# Nanobody changes at a ferredoxin interface

Target, ferredoxin: MKIIHSVEKCIGCGLCASICPDFWEMEDNDNKAHLKGQKSETEEEKEIIEESCAKEAAESCPVQAIEIL

Starting nanobody (VHH): QVQLVESGGGLVQTGDSLRLSCAASGRTSSIDFMGWFRQAPGKERELVAAIDSIRDMIYYADFAKGRFTISRDNAKNMLYLRMSSLKPEDTAVYYCAATGIYLSGGRPRARKYWGQGTQVTVSS

Predicted structure:
């Protein structure tokens, strides 16, 4: 299964990084959330074996910037 | 639990200003995000403006920039939205929302809270 994170839609509230620090971190340069180790301006992807906390992070996002496929 | 109650909606004319209020009560110390959303008939609910306590930042939707101002009074547990230069397309039910993060079984969890909404109608 795959996480899709739209950095373009992200408002930078930090909810996903607080709920799921395993996958998300806040970046000070653009004040947005990113999948760990990534710095795309538009969209980020990560293959995962288990949903873990990613489902909760996706459901909490106020702008629906996170999908799990 | 947290309760949110909106007030201040009403019928106004194009170009008018209006201030919405949201009173938060209950276990408000756990709230990490508060914001205003709106939903016009037949449309999806959309973010208007938000404040987070995680990064202490304010966010506005593009249609709100330059016209709307969000603010918070932590001593009174109040969230406000001052809307100016109102247009007929701003007609919607406006909702106050909050998200809190808590631990359950050692895992972070999110809980969302919604008010019942306040109607704003802008006549041409």
């Amino acid at each position: 299964m795959k996480i899709i994170h739209s950095v373009e839609k992200c408002i930078g509230c930090g909810l996903c990084a607080s709920i799921c620090p395993d996958f998300w971190e806040m970046e000070d340069n653009d004040n947005k959330a990113h999948l760990k180790g990534q710095k795309s301006e538009t969209e980020e992807e990560k293959e995962i074996i288990e949903e873990s906390c990613a489902k909760e992070a996706a459901e909490s996002c106020p702008v629906q910037a996170i999908e799990i496929l | 639990q947290v309760q949110l109650v909106e007030s201040g909606g009403g019928l106004v004319q194009t170009g008018d200003s209006l201030r919405l209020s949201c009173a938060a009560s209950g276990r408000t110390s756990s709230i990490d995000f508060m914001g205003w959303f709106r939903q016009a008939p037949g449309k999806e609910r959309e973010l208007v403006a938000a404040i987070d306590s995680i990064r202490d930042m304010i966010y506005y939707a593009d249609f709100a920039k330059g016209r709307f101002t969000i603010s918070r009074d932590n001593a009174k547990n109040m969230l406000y939205l001052r809307m100016s230069s109102l247009k007929p397309e701003d007609t919607a039910v406006y909702y106050c929302a909050a998200t809190g993060i808590y631990l359950s079984g050692g895992r972070p969890r999110a809980r969302k809270y919604w008010g019942q909404g306040t109607q704003v109608t802008v006549s041409s």

Numbering is sequential along each chain, not by an antibody scheme. Residues belong to the binder unless marked as the target's.

The site combines target loop residues I11, G12, C13, P62 and V63 with target helices bearing nonpolar L15 and I19 and polar S18, E56 and S60. At the start, CDR2 lies along target residues 11 to 15, CDR3 meets the helices, and CDR1 and the framework cover target P62 and V63.

All structures and binding effects here, however plausible, are computed rather than measured. Each candidate is made from the baseline, the best design so far, and compared with it.

## D32G/D52G/R109K

D32 in CDR1 has no stable contact, D52 in CDR2 grazes target C13, and R109 in CDR3 forms a salt bridge with target E56. If the binder undergoes these changes, its complex is predicted to form less readily.

No reliable binding arrangement emerges, so contacts cannot explain the loss. Two new glycines may loosen the loops.

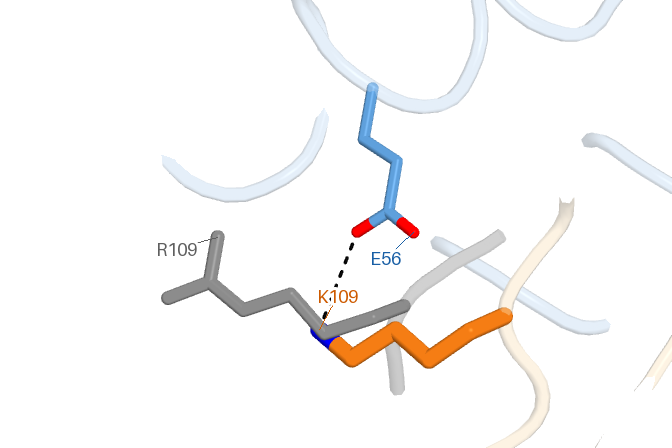
R109K beside target E56, with the old side chain gray, the new one orange and the target's residues blue. The close-ups each come from a single predicted structure, whose polar contacts are dashed; only those that persist from model to model count as bonds in the text.

## T99L/P108R

In CDR3, T99 rests against target L15 and P108 against target I19. With both changes installed, the nanobody is predicted to be an inferior binder.

Its placement on the target is again uncertain. The larger side chains may be hard to fit against the helix.

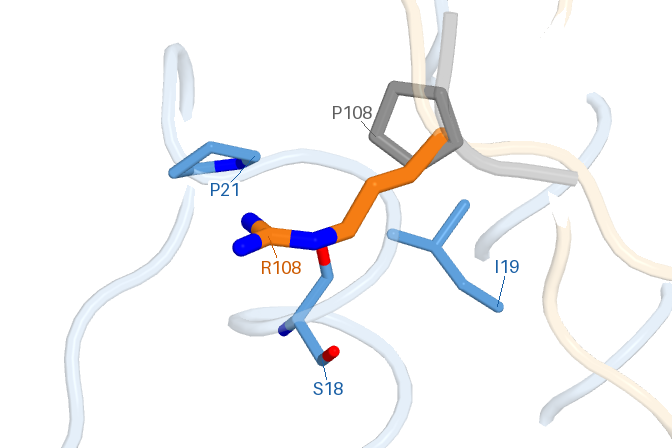
P108R with target S18, I19 and P21.

## D52M/M57R

Both changes fall in CDR2, where D52 only brushes target C13 and M57 has no lasting contact. Assessed in the model, this candidate far outperforms the starting design and becomes the baseline.

M52 lies against target I11 and C13, while R57 hydrogen-bonds to the backbone of target I11 and G12 and touches target N31. A nonpolar side chain beside a long hydrogen-bond donor plausibly suits this loop, though neither change is tested alone.

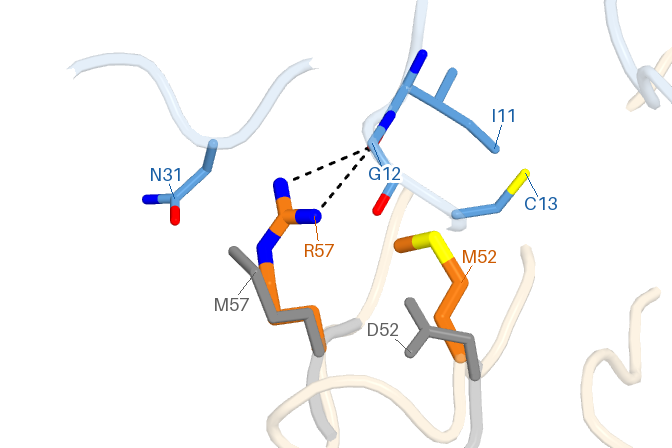
D52M/M57R with target I11, G12, C13 and N31.

## R57K/T99R/R107Q

R57 holds the backbone of target I11 and G12, T99 touches target L15, and R107 in CDR3 skims target S52 and C53. After these changes, the complex is expected to form far less readily.

K57 bonds to the backbone of target N31 instead, R99 meets target C13 and L15, and Q107 has no stable partner. F33 loses target L15 and A110 loses target I19. Lost loop bonds and a charge beside nonpolar surface may both contribute.

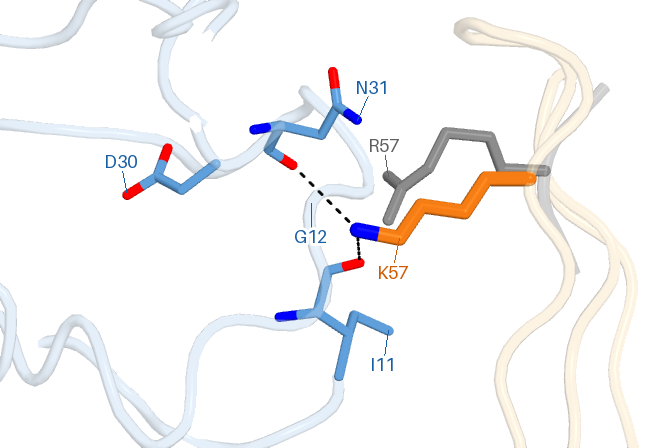
R57K with target I11, G12, D30 and N31.

## T99N/I101L/R109K

In CDR3, T99 touches target L15, I101 spans target L15 and I19, and R109 pairs with target E56. With these changes installed, the predicted result is an inferior binder.

All three keep their partners, and N99 adds a hydrogen bond to the backbone of target S60. F33 loses target L15, but the contacts otherwise offer little explanation.

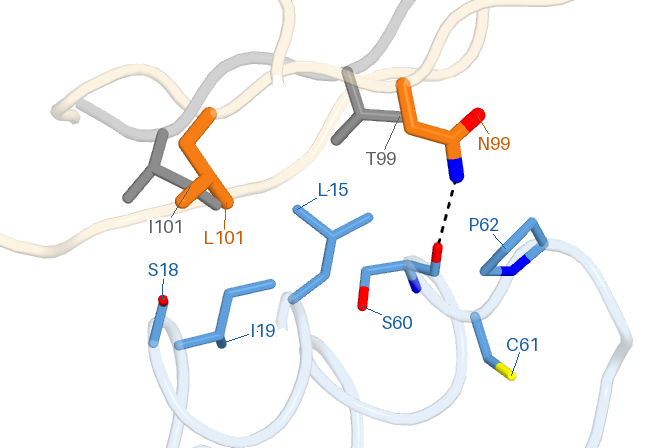
T99N/I101L with target L15, S18, I19, S60, C61 and P62.

## R57L/I101E/R109V

R57 bonds to target I11 and G12, I101 covers target L15 and I19, and R109 offsets the charge of target E56. In the prediction, this candidate falls far short of the baseline.

L57 keeps only target N31, and V109 touches target E56 without a salt bridge. E101 gives up target I19 and hydrogen-bonds to target S18. Removing polar links from two CDRs while placing an acid by a nonpolar patch is probably too costly.

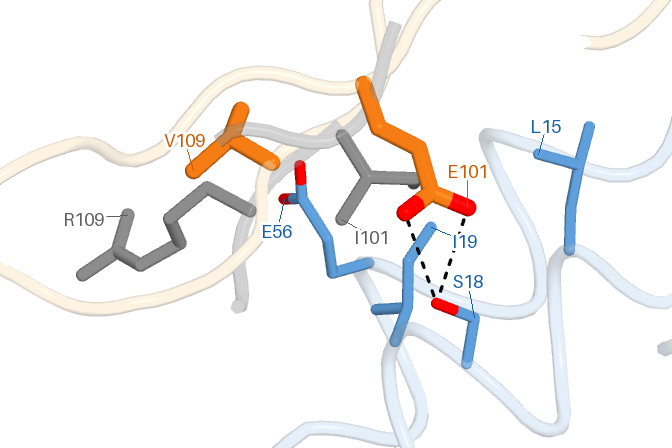
I101E/R109V with target L15, S18, I19 and E56.

## I54E/R57N/P108S

I54 in CDR2 sits on target C13 and M26, R57 grips the target loop backbone, and P108 lightly meets target S18, I19 and E56. If the binder takes these changes, the modelled complex forms less readily.

E54 only grazes target S18, and N57 holds nothing steadily. S108 gains a hydrogen bond to the backbone of target S18, apparently too little to offset the CDR2 losses.

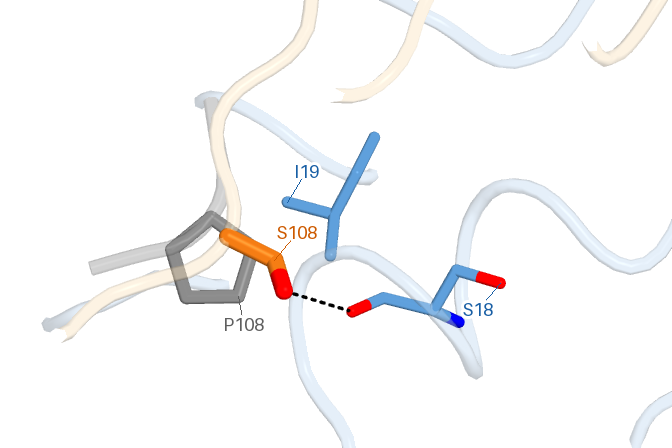
P108S with target S18 and I19.

## R57Y/P108L/R109P

R57 bonds to target I11 and G12, P108 skims the target helices, and R109 pairs with target E56. With all three replaced, the nanobody is expected to be a far inferior binder.

Each new side chain makes only glancing contact, and M52 loses target I11. Losing both arginines' polar links is a likely cause, and proline may also distort CDR3.

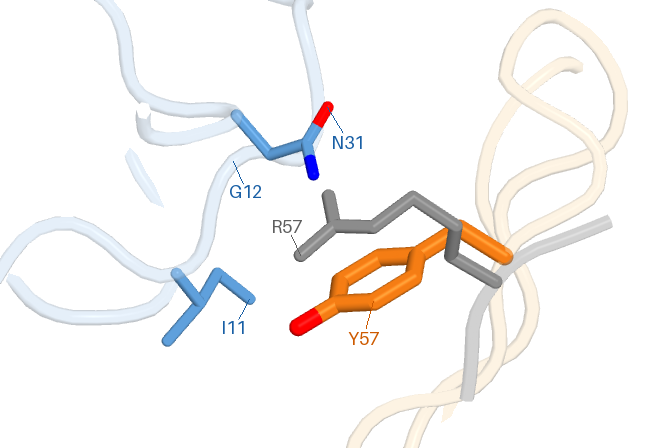
R57Y with target I11, G12 and N31.

## F33L/I54K/T99W

F33 in CDR1 covers target L15 and P62, I54 touches target C13 and M26, and T99 meets target L15. As modelled, this candidate performs about like the baseline, which is kept.

L33 contacts target C13 and P62. W99 spans target L15 and P62 and bonds to the backbone of target S60. K54 disengages, and R55 loses its salt bridge to target D28, so gains and losses may cancel.

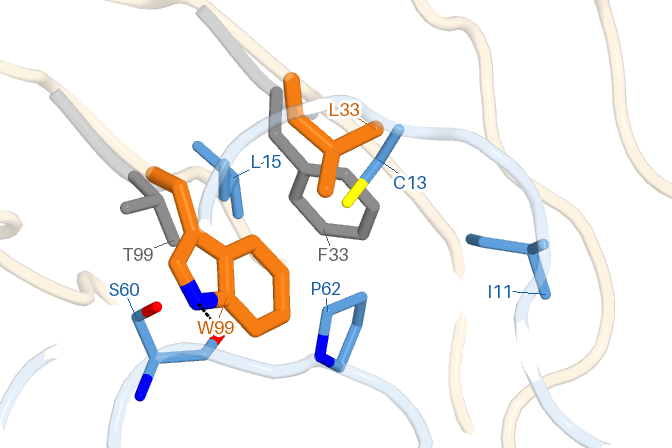
F33L/T99W with target I11, C13, L15, S60 and P62.

## F33L/L103T/K112W

F33 lies on target L15 and P62. In CDR3, L103 has no stable contact, while K112 touches target S60 and bonds to the backbone of target E59. After these changes, the complex is predicted to form more readily, and this becomes the baseline.

W112 hydrogen-bonds to the backbone of target S60 and rests on target P62. L33 makes only faint contact and T103 none that lasts. An aromatic ring against proline is a plausible source of the gain, but it is not isolated.

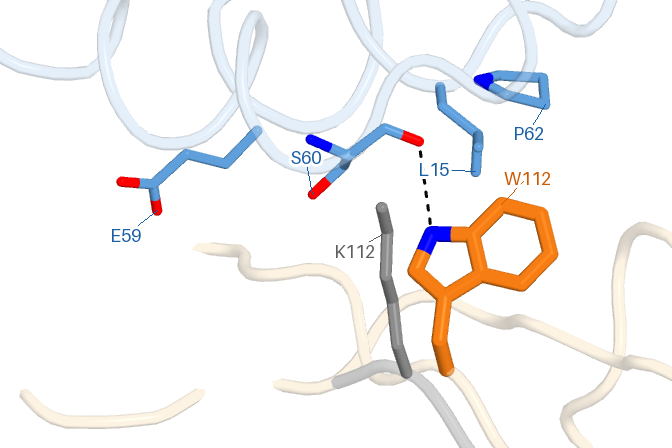
K112W with target L15, E59, S60 and P62.

## M52S/R57M/W112K

M52 contacts target I11 and C13, R57 bonds to target I11 and G12, and W112 engages target S60 and P62. With these changes installed, the predicted binder is roughly equivalent, and the baseline stays.

S52 hydrogen-bonds to the backbone of target C13, M57 skims the loop, and K112 regains target E59. L33 settles onto target C13, L15 and P62. These contacts may compensate, which suggests that neither R57 nor W112 is indispensable.

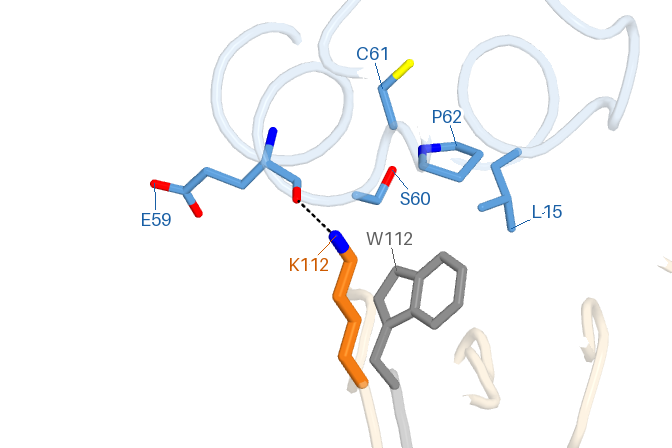
W112K with target L15, E59, S60, C61 and P62.

## R107K/R109I/A110D

In CDR3, R107 brushes target E56, R109 forms a salt bridge with it, and A110 touches target I19. The computed result puts this candidate far below the baseline.

K107 and I109 have no stable contacts, and D110 only grazes target S60. Removing a positive charge and adding a negative one near target E56 probably repels this stretch.

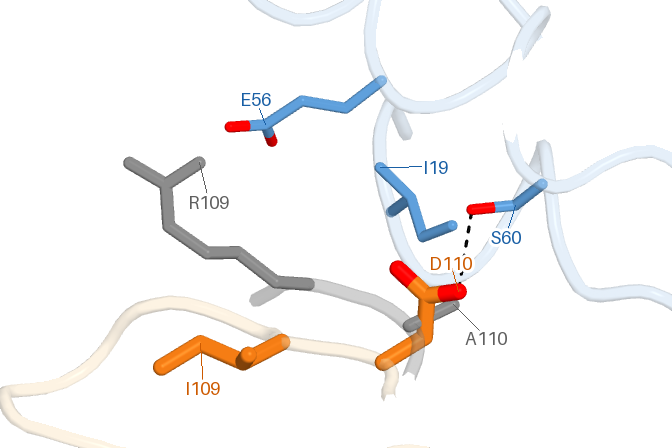
R109I/A110D with target I19, E56 and S60.

## R107S/P108I

R107 lightly meets target E56, and P108 rests on target S18 and I19. If the binder undergoes both changes, its complex is expected to form less readily.

S107 has no steady partner. I108 keeps proline's contacts, but I101 and A110 both lose target I19. Proline may help by shaping the loop for its neighbours.

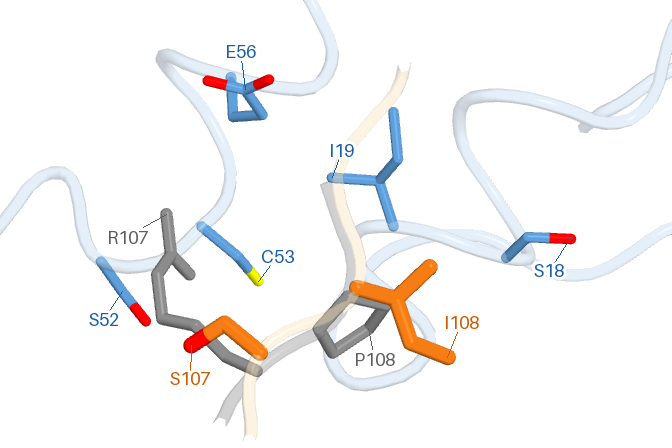
R107S/P108I with target S18, I19, S52, C53 and E56.

## T99R/R107K

T99 contacts target L15, and R107 skims target E56. With this pair installed, the modelled nanobody is an inferior binder.

R99 reaches target C13 and L15 and bonds to the backbone of target S60, while K107 holds nothing. I101 loses target S18 and I19, and P108 loses target S18. The long arginine may gain its contacts by displacing other CDR3 residues.

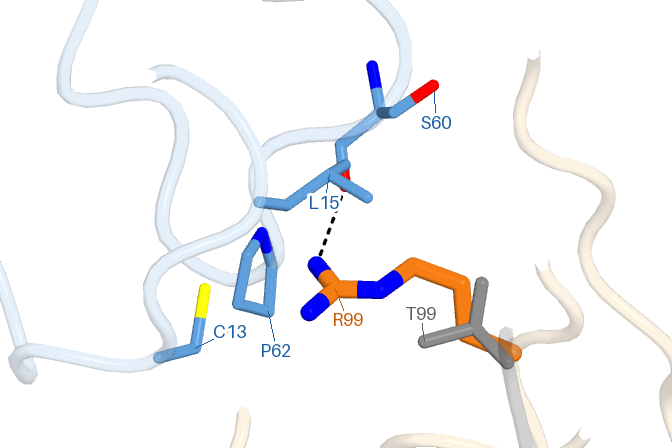
T99R with target C13, L15, S60 and P62.

## I54R/R109H/A110S

I54 touches target C13, R109 pairs with target E56, and A110 rests on target I19. Assessed in the model, this candidate outperforms the baseline and replaces it.

H109 hydrogen-bonds to target E56. S110 keeps target I19, bonds to target S60 and uses its own backbone to bond to target E56. R54 has no stable contact, and R55 shifts from target D28 and N31 to target C13 and M26. The added hydrogen bonds may outweigh the lost salt bridges, though no single change can be credited.

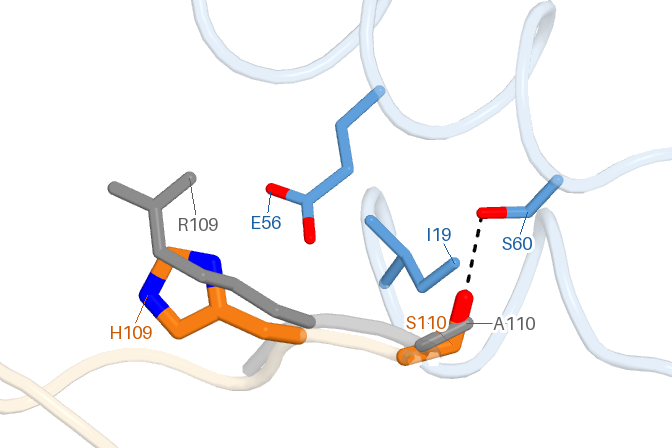
R109H/A110S with target I19, E56 and S60.

## R54I/T99L/S110G

R54 has no lasting partner, T99 touches target L15, and S110 links target I19, E56 and S60. After these changes, the complex is predicted to form less readily.

I54 regains target C13 and M26, and L99 meets target L15 and S60, but G110 only brushes serine's former partners. The extra packing seemingly fails to replace the hydrogen bonds.

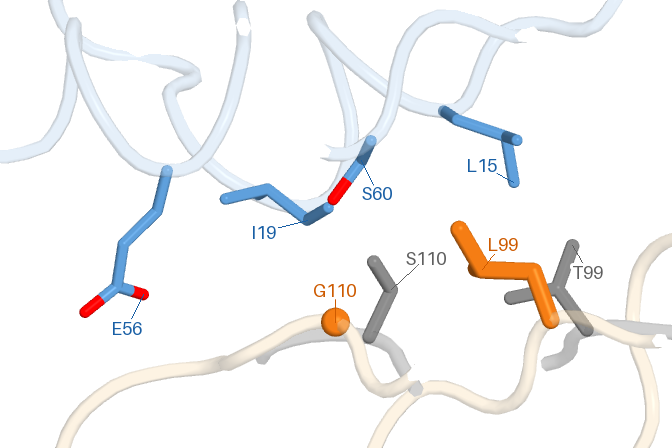
T99L/S110G with target L15, I19, E56 and S60.

## L33F/R54I/S110G

L33 grazes target C13, R54 has no steady contact, and S110 engages target I19, E56 and S60. With these changes installed, an inferior binder is expected.

F33 covers target C13 and P62, and I54 meets target C13 and M26. G110 retains only the backbone bond to target E56. This again suggests that serine's side chain matters, although R54I accompanies S110G both times.

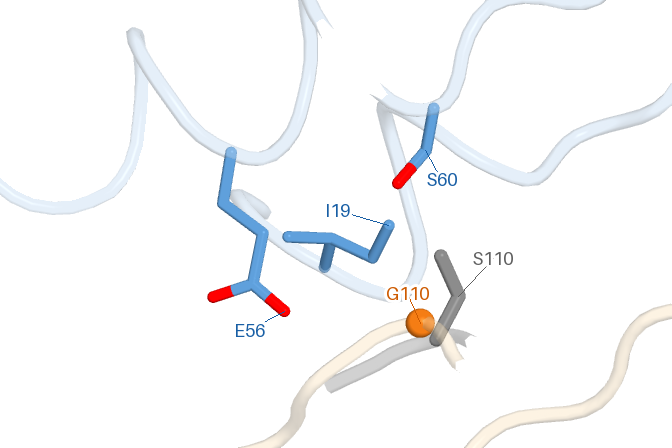
S110G with target I19, E56 and S60.

## L33I/Y59S/P108N

L33 brushes target C13, Y59 in CDR2 touches target I11, and P108 lies on target S18 and I19. In the prediction, this candidate performs much like the baseline and is not carried forward.

I33 contacts target C13 and L15, S59 keeps target I11, and N108 bonds to the backbone of target S18. Positions 108 and 110 no longer rest on target I19, which may cancel the gains.

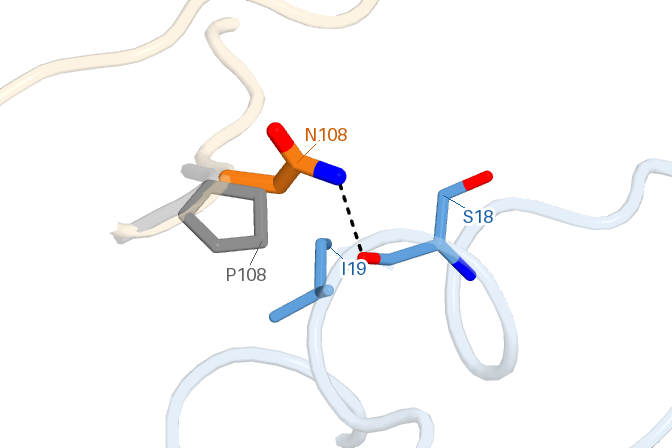
P108N with target S18 and I19.

## The resulting design

The best design combines D52M/M57R, F33L/L103T/K112W and I54R/R109H/A110S. It is predicted to bind far better than the start, with a confidently modelled interface.

Final sequence: QVQLVESGGGLVQTGDSLRLSCAASGRTSSIDLMGWFRQAPGKERELVAAIMSRRDRIYYADFAKGRFTISRDNAKNMLYLRMSSLKPEDTAVYYCAATGIYTSGGRPHSRWYWGQGTQVTVSS

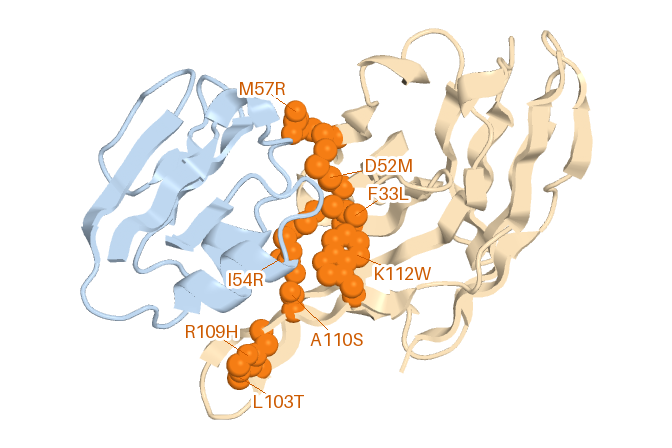
The whole final complex, with the target pale blue, the binder pale orange and side chains that differ from the start as orange spheres.

## What this target wants from a binder

At target loop I11 to C13, the predictions favor nonpolar packing together with a hydrogen bond to the backbone. M52 and R57 supply these, supported by R55 and Y59, although S52 offers another backbone bond in a roughly equivalent candidate. Framework F37 and L47 cover target P62 and V63, and W112 adds a ring against target P62 and a bond to target S60.

On the helices, the predictions favor keeping target L15, S18 and I19 covered by uncharged side chains: T99, I101 and P108. Target E56 is best met by positive or hydrogen-bonding partners, here H109 and R107, which forms a salt bridge with it in the final design. At 110, a small hydroxyl-bearing residue can touch target I19 while bonding to target S60.

The predictions disfavor candidates with acids at 54, 101 or 110, arginine at 99, glycine at 110, nonpolar residues at 109, or loss of R57's bonds to the target loop without compensation. Every candidate carries several changes, so these preferences are inferences about combinations. A new contact is best judged together with what its neighbours lose.